A minibinder against a Desulfovibrio ArsR family regulator

The starting design is an 85-residue helical minibinder that lays its first helix against an ArsR family transcriptional regulator from Desulfovibrio. All structures and outcomes here are computed, not measured.

Target sequence: MSHNEEFQRKAAEDRRLVILRFLDEEDDGLMSVSLMQDALAMMAHRVSRARVLEDAAYLERLGLLKIEYMGDVPLLRLTARGEETARGLATAPGVKRPRRGE

Starting binder sequence: EPTWREAYRAFRAARNVYLAANGGEPAPEDEDDDGTEDGVSRRTAEYHRAYARELERKGEENLTPEERVQLRFVRDYIRSYRERQ

Backbone model:
Amino acid sequence: MSHNEEFQRKAAEDRRLVILRFLDEEDDGLMSVSLMQDALAMMAHRVSRARVLEDAAYLERLGLLKIEYMGDVPLLRLTARGEETARGLATAPGVKRPRRGE
Amino acid sequence: EPTWREAYRAFRAARNVYLAANGGEPAPEDEDDDGTEDGVSRRTAEYHRAYARELERKGEENLTPEERVQLRFVRDYIRSYRERQ
Repeated sequence: MSHNEEFQRKAAEDRRLVILRFLDEEDDGLMSVSLMQDALAMMAHRVSRARVLEDAAYLERLGLLKIEYMGDVPLLRLTARGEETARGLATAPGVKRPRRGE
Repeated sequence: EPTWREAYRAFRAARNVYLAANGGEPAPEDEDDDGTEDGVSRRTAEYHRAYARELERKGEENLTPEERVQLRFVRDYIRSYRERQ
């Protein structure tokens, strides 16, 4: 029980860093949830759309991204603080710290 | 060894090629297929296969340096997917 919970917590921490890093790769820091879901699967984070939105909501509460809607389509936009976190210039609870040179 | 940025860029290129060939629609999700271990999936493999075919059609000698790197990434991904099946 606790081992599975610890694994899931660490996986979520890594996934959140990956979300921020992928947003940082986009010129405007903006990505649809559909694209993010596909990108996360590439990095061993095959998760549902709902899980992507749960992580996005967590990150939004920390001020690291904004969830925006174009009609019914959810989009994720990186904030300045999210950019700093993705690059290792700041830390945030529940987000994995990037190692130097990664 | 490729960085995560190079892998991401290859994936973005592959997805764009698939979308252009399929009317802007992403590959269908496989509701019964949990995918394979290590994050490889049927959906993402479809993207990579489409891009590999496009780059191979051009001929490797006609690729830009970036495209040559990307072809290696997409072939590695497709190989990993096949090994997990």

Along binder helix 1, W4, Y8 and F11 cover a largely nonpolar target surface that includes F22, L35, A39 and M42. Arginines pair with the surrounding acids: binder R5 and R9 with target E25, R12 with E26, and R15 with D38. Binder R43 and Y47 also reach target D38 from helix 3, while helix 2 and the following loop meet target Q37 and R46. This design is the current lead until a variant outranks it.

The first variant changes R to N at position 9, where the arginine forms a salt bridge with target E25. In this variant, the interaction with the target is predicted to weaken. No reliable pose emerges, but asparagine may be too short to keep a polar contact with E25.

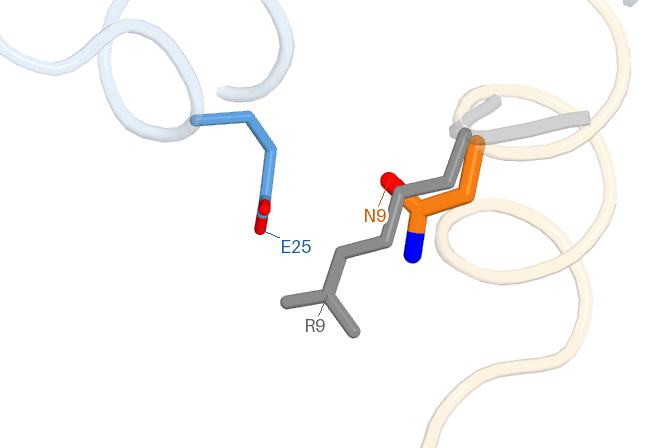
R to N at position 9 beside target E25, with the old side chain gray, the new one orange and target residues blue. Here and below, any dashes link polar atoms that lie close in one sampled model; the description keeps to bonds found in a majority of the models.

In the loop after helix 2, D to M at position 34 replaces a residue that makes a backbone hydrogen bond to target R46. With this mutation, the binder is expected to bind much as before, so the lead stays. Methionine rests against target S48, apparently trading one contact for another of similar worth.

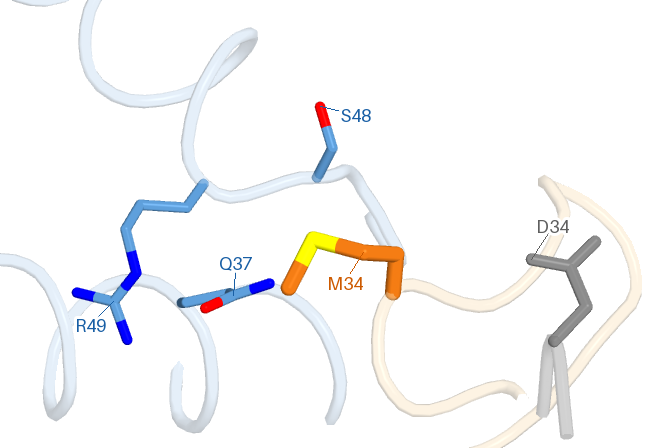
D to M at position 34 near target Q37, S48 and R49, with the old binder laid onto the new pose.

R to H at position 9 again replaces an arginine paired with target E25. Once it is made, the predicted interaction is about the same, and the lead is unchanged. Histidine hydrogen bonds to E25, and binder A7, E37 and V40 gain target contacts. Taken with the asparagine result, this suggests that reaching E25 matters more here than a full positive charge, though the added contacts could be compensating.

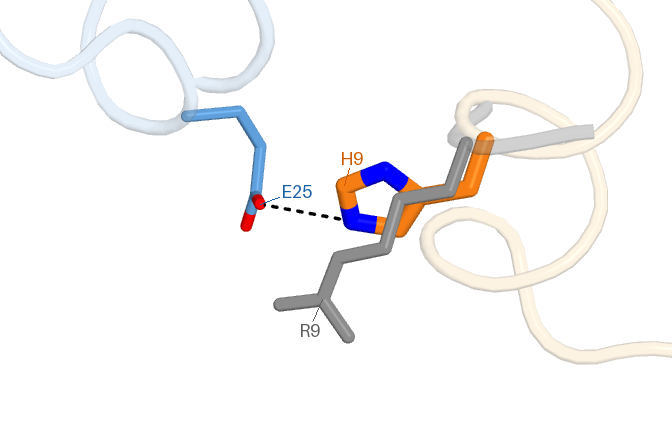
R to H at position 9 beside target E25.

The next variant combines Y to R at position 8 with V to T at position 40. Y8 lies against target F22, E25, A39 and M42 and hydrogen bonds to E26, while V40 in helix 3 has no lasting contact. The modelled interaction is greatly weakened, with no dependable pose. A charge probably fits poorly where the ring covered nonpolar side chains, but neither mutation is tested alone.

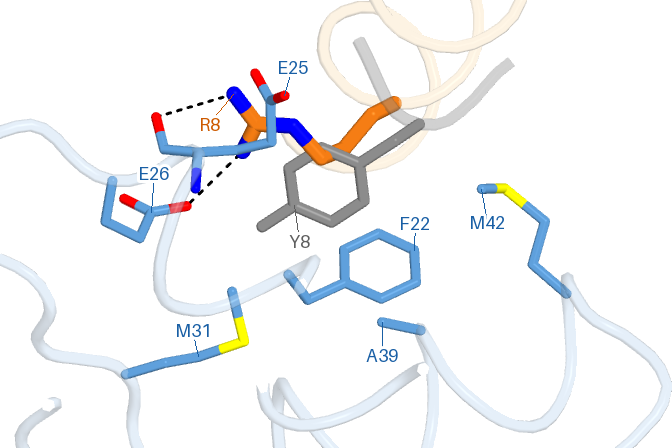
Y to R at position 8 among target F22, E25, E26, M31, A39 and M42.

F to V at position 11 comes with D to V at position 38. F11 covers target L35, D38, A39 and M42, whereas the binder's own D38, in helix 3, only grazes target A44. With both mutations, the binder is predicted to bind less avidly and cannot be placed with confidence. Valine may fill too little of the ring's space, although position 38 could share the blame.

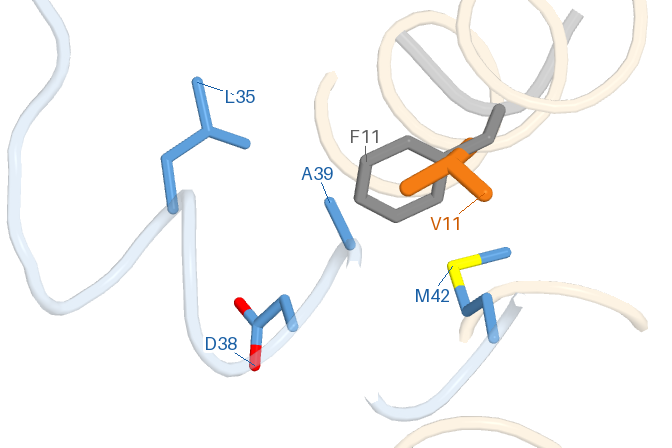
F to V at position 11 among target L35, D38, A39 and M42.

R to Y at position 5 replaces a helix 1 arginine that lies along target E25 and forms a salt bridge with it. Once this is done, the computed interaction is severely undermined. There is no trustworthy pose to inspect, but a neutral ring is probably a poor substitute for a flexible cation beside this glutamate.

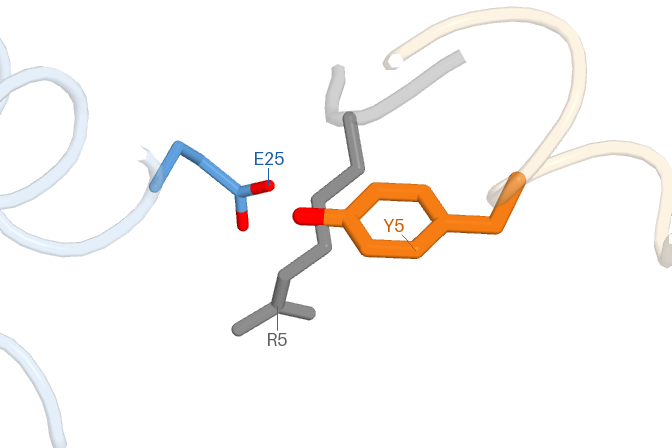
R to Y at position 5 beside target E25, with the variant laid onto the earlier design's pose.

Within helix 3, V to A at position 40 is paired with R to N at position 43. V40 has no consistent partner, and R43 forms a salt bridge with target D38. In this variant, the predicted interaction is greatly strengthened, and it becomes the current lead. A40 settles against target Q37, while N43 only brushes target D38. Binder D33 gains a salt bridge to target R49, and the backbone of binder G35 hydrogen bonds to target Q37 and the backbone of R49. Smaller side chains may let the helix and adjoining loop seat more closely, outweighing the lost salt bridge, though the credit cannot be divided between them.

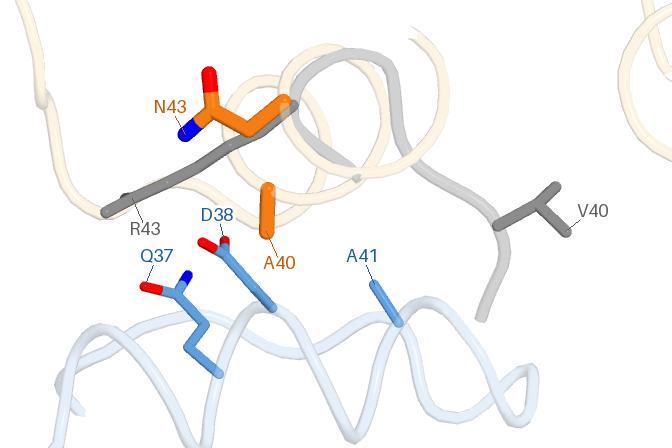
V to A at position 40 and R to N at position 43 near target Q37, D38 and A41, with the old binder laid onto the new pose.

E to Q at position 29 neutralizes a helix 2 residue that pairs with target R49 in the current lead. With glutamine, the binder is expected to bind less avidly. Q29 holds no steady contact, and binder D33 also loses its salt bridge to R49, suggesting that the two acids work together to hold this segment near the arginine.

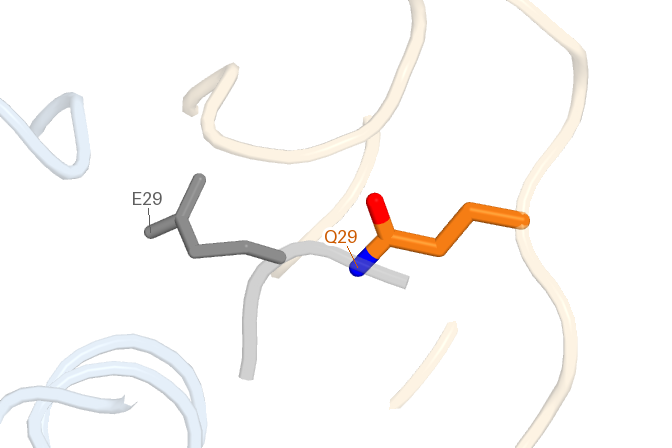
E to Q at position 29, with the old binder laid onto the new pose and no target residue close enough to draw.

T to V at position 44 alters a helix 3 residue that touches target M42 and hydrogen bonds to the backbone of target D38. Once valine is in place, the modelled interaction is strengthened, and the mutation joins the current lead. V44 packs against both target residues, while binder Y47 stops packing against D38. Swapping a hydroxyl for a methyl keeps the branched shape and probably suits the nonpolar surroundings of M42.

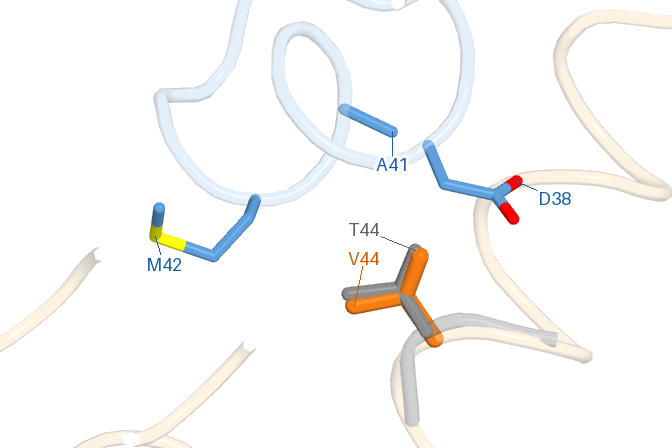
T to V at position 44 near target D38, A41 and M42.

V to D at position 44 then replaces that valine, which sits against target D38 and M42. In this variant, the interaction is predicted to be far weaker, and no reliable pose is found. A carboxylate would be costly to bury and would repel target D38, consistent with the preference for valine over threonine.

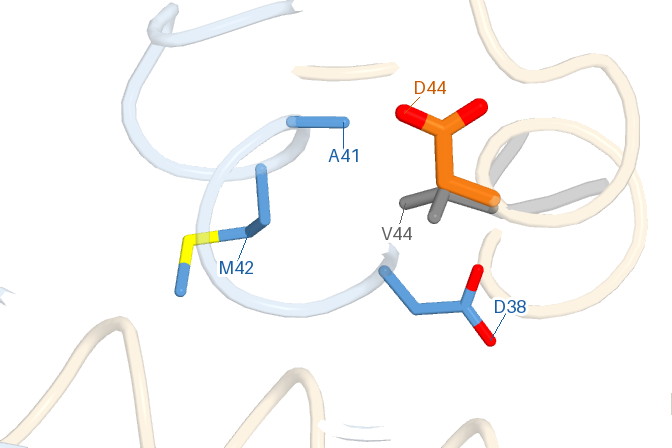
V to D at position 44 near target D38, A41 and M42.

G to D at position 35 adds a side chain to the loop residue whose backbone bonds to target Q37 and R49. With aspartate, the binder is predicted to bind less avidly. Yet D35 keeps both hydrogen bonds and adds packing and a salt bridge with R49, so the contacts do not explain the result. The loop may need a backbone shape that glycine adopts more easily.

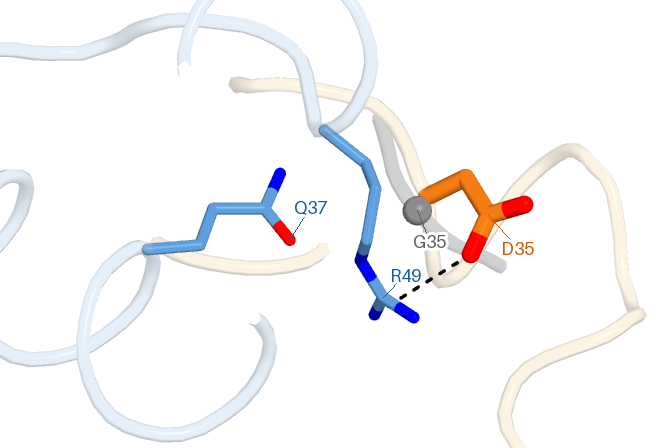
G to D at position 35 beside target Q37 and R49.

Another variant joins R to Y at position 12 with D to W at position 38. R12 pairs with target E26 and touches L35, while binder D38 has no stable contact. Once both are made, the computed interaction is badly undermined. Y12 keeps L35 but loses the salt bridge, and W38 meets target A44, H45 and R46. Binder W4 and A7 gain contacts, but Y8, R9 and G35 lose theirs with target A39, E25 and Q37, respectively. Lost charge pairing, a shift caused by the bulky tryptophan, or both could be responsible.

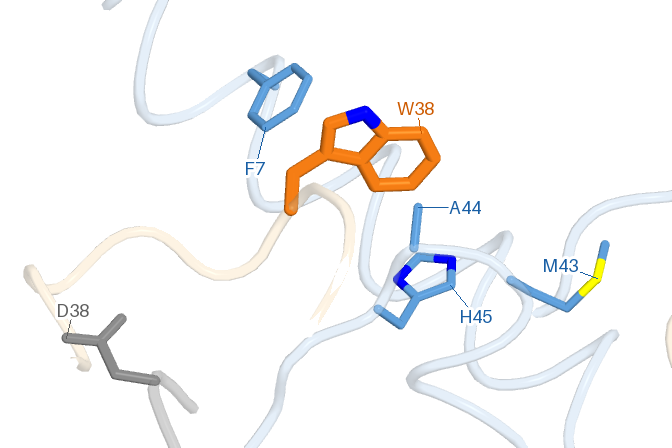
D to W at position 38 near target F7, M43, A44 and H45, with the old binder laid onto the new pose.

H to A at position 48 trims a helix 3 residue that only skims target M42. In this variant, the predicted interaction is strengthened, making it the current lead. A48 has no steady contact itself. Binder W4 gains target M43, Y8 exchanges M42 for M31, and binder N43 hydrogen bonds to target D38, while R12 leaves L35 and R15 loses its salt bridge. The benefit seems indirect, perhaps because less bulk lets the helices resettle.

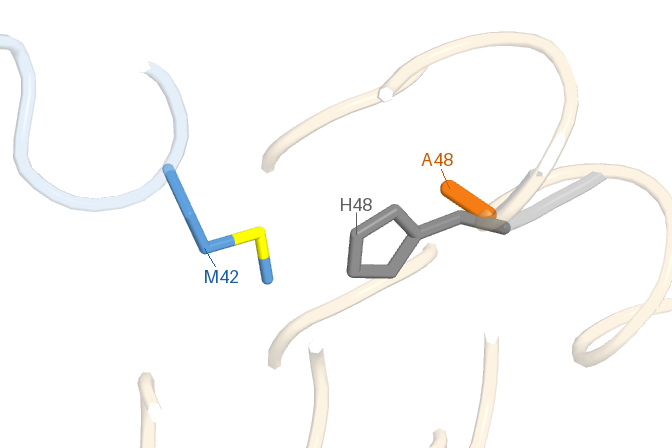
H to A at position 48 beside target M42.

On helix 1, W to Y at position 4 accompanies R to K at position 5. W4 spans target R21, F22, E25 and M43, and R5 pairs with E25. With these mutations, the binder is expected to bind less avidly. K5 keeps the salt bridge and binder A40 gains a contact with target D38, but Y4 reaches only R21 and M43. The smaller ring is a plausible cause, though lysine may also contribute.

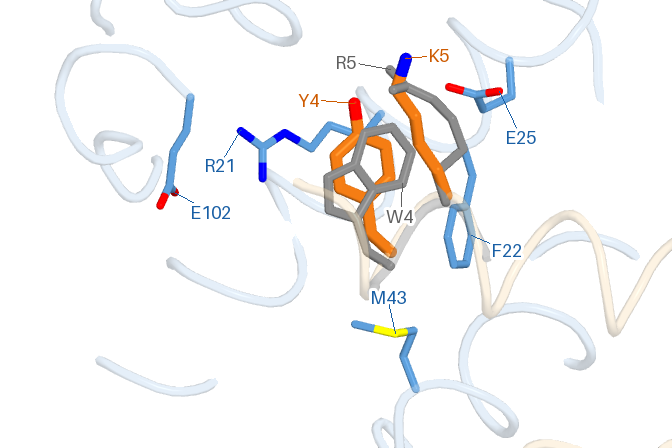
W to Y at position 4 and R to K at position 5 near target R21, F22, E25, M43 and E102.

E to D at position 37 shortens a helix 3 side chain that rests on target R46 and V47. Once it is made, the modelled interaction is undermined. D37 retains only V47, and binder G35 and T36 lose their backbone hydrogen bonds to the target, although binder E29 gains a bond to S34. Glutamate's extra length may help keep the loop aligned.

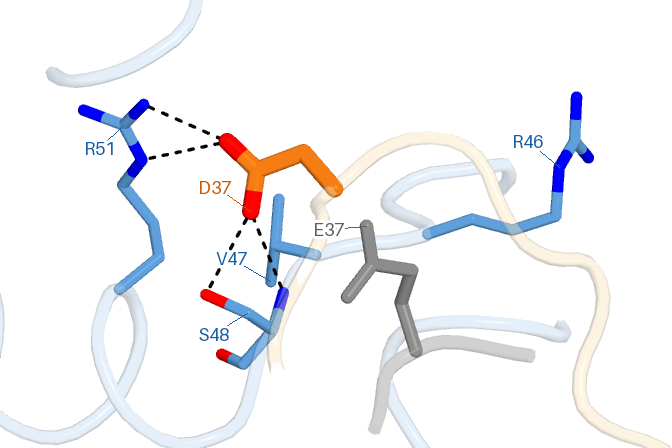
E to D at position 37 near target R46, V47, S48 and R51, with the old binder laid onto the new pose.

E to L at position 31 changes a helix 2 residue with no regular target partner. In this variant, the predicted interaction is essentially preserved, and the current lead stays. Leucine finds no partner either, so the position probably lies outside the interface.

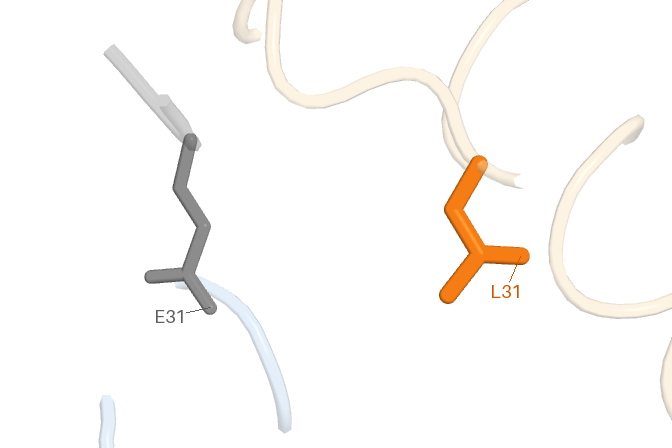
E to L at position 31, with the old binder laid onto the new pose and no target residue close enough to draw.

The best design overall carries V to A at position 40, R to N at position 43, T to V at position 44 and H to A at position 48, all in helix 3. It ranks far above the start, and its interface is predicted with confidence.

Final binder sequence: EPTWREAYRAFRAARNVYLAANGGEPAPEDEDDDGTEDGASRNVAEYARAYARELERKGEENLTPEERVQLRFVRDYIRSYRERQ

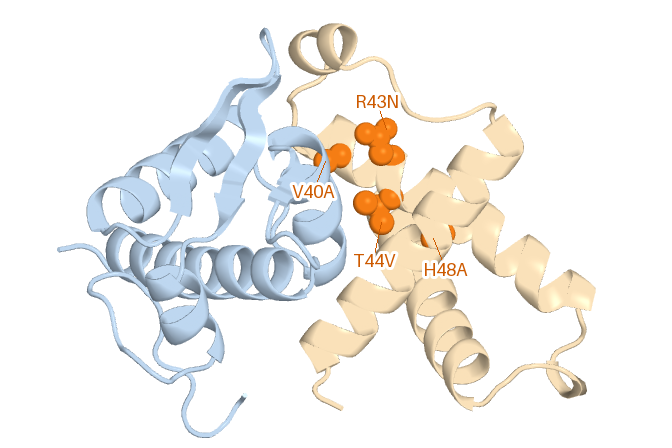
The whole final complex, with the target pale blue, the binder pale orange and side chains that differ from the start as orange spheres.

Against this target, the predictions favor large aromatic side chains at binder positions 4, 8 and 11, covering the surface around target F22, L35, A39, M42 and M43, although each was changed only alongside another mutation. Facing target E25 and E26, they favor arginine at 5 and probably at 12, with arginine or histidine at 9. Helix 3 does best with compact residues: alanine at 40 together with asparagine at 43, nonpolar valine at 44 and alanine at 48. Near target Q37, R46 and R49, the preferred arrangement keeps glycine at 35 for the loop's backbone hydrogen bonds, with glutamates at 29 and 37. Positions 31 and 34 tolerate the nonpolar residues tried. The predictions argue against shrinking the aromatics, putting tyrosine at 5 or an acid at 44, and assuming that an extra salt bridge makes a better design.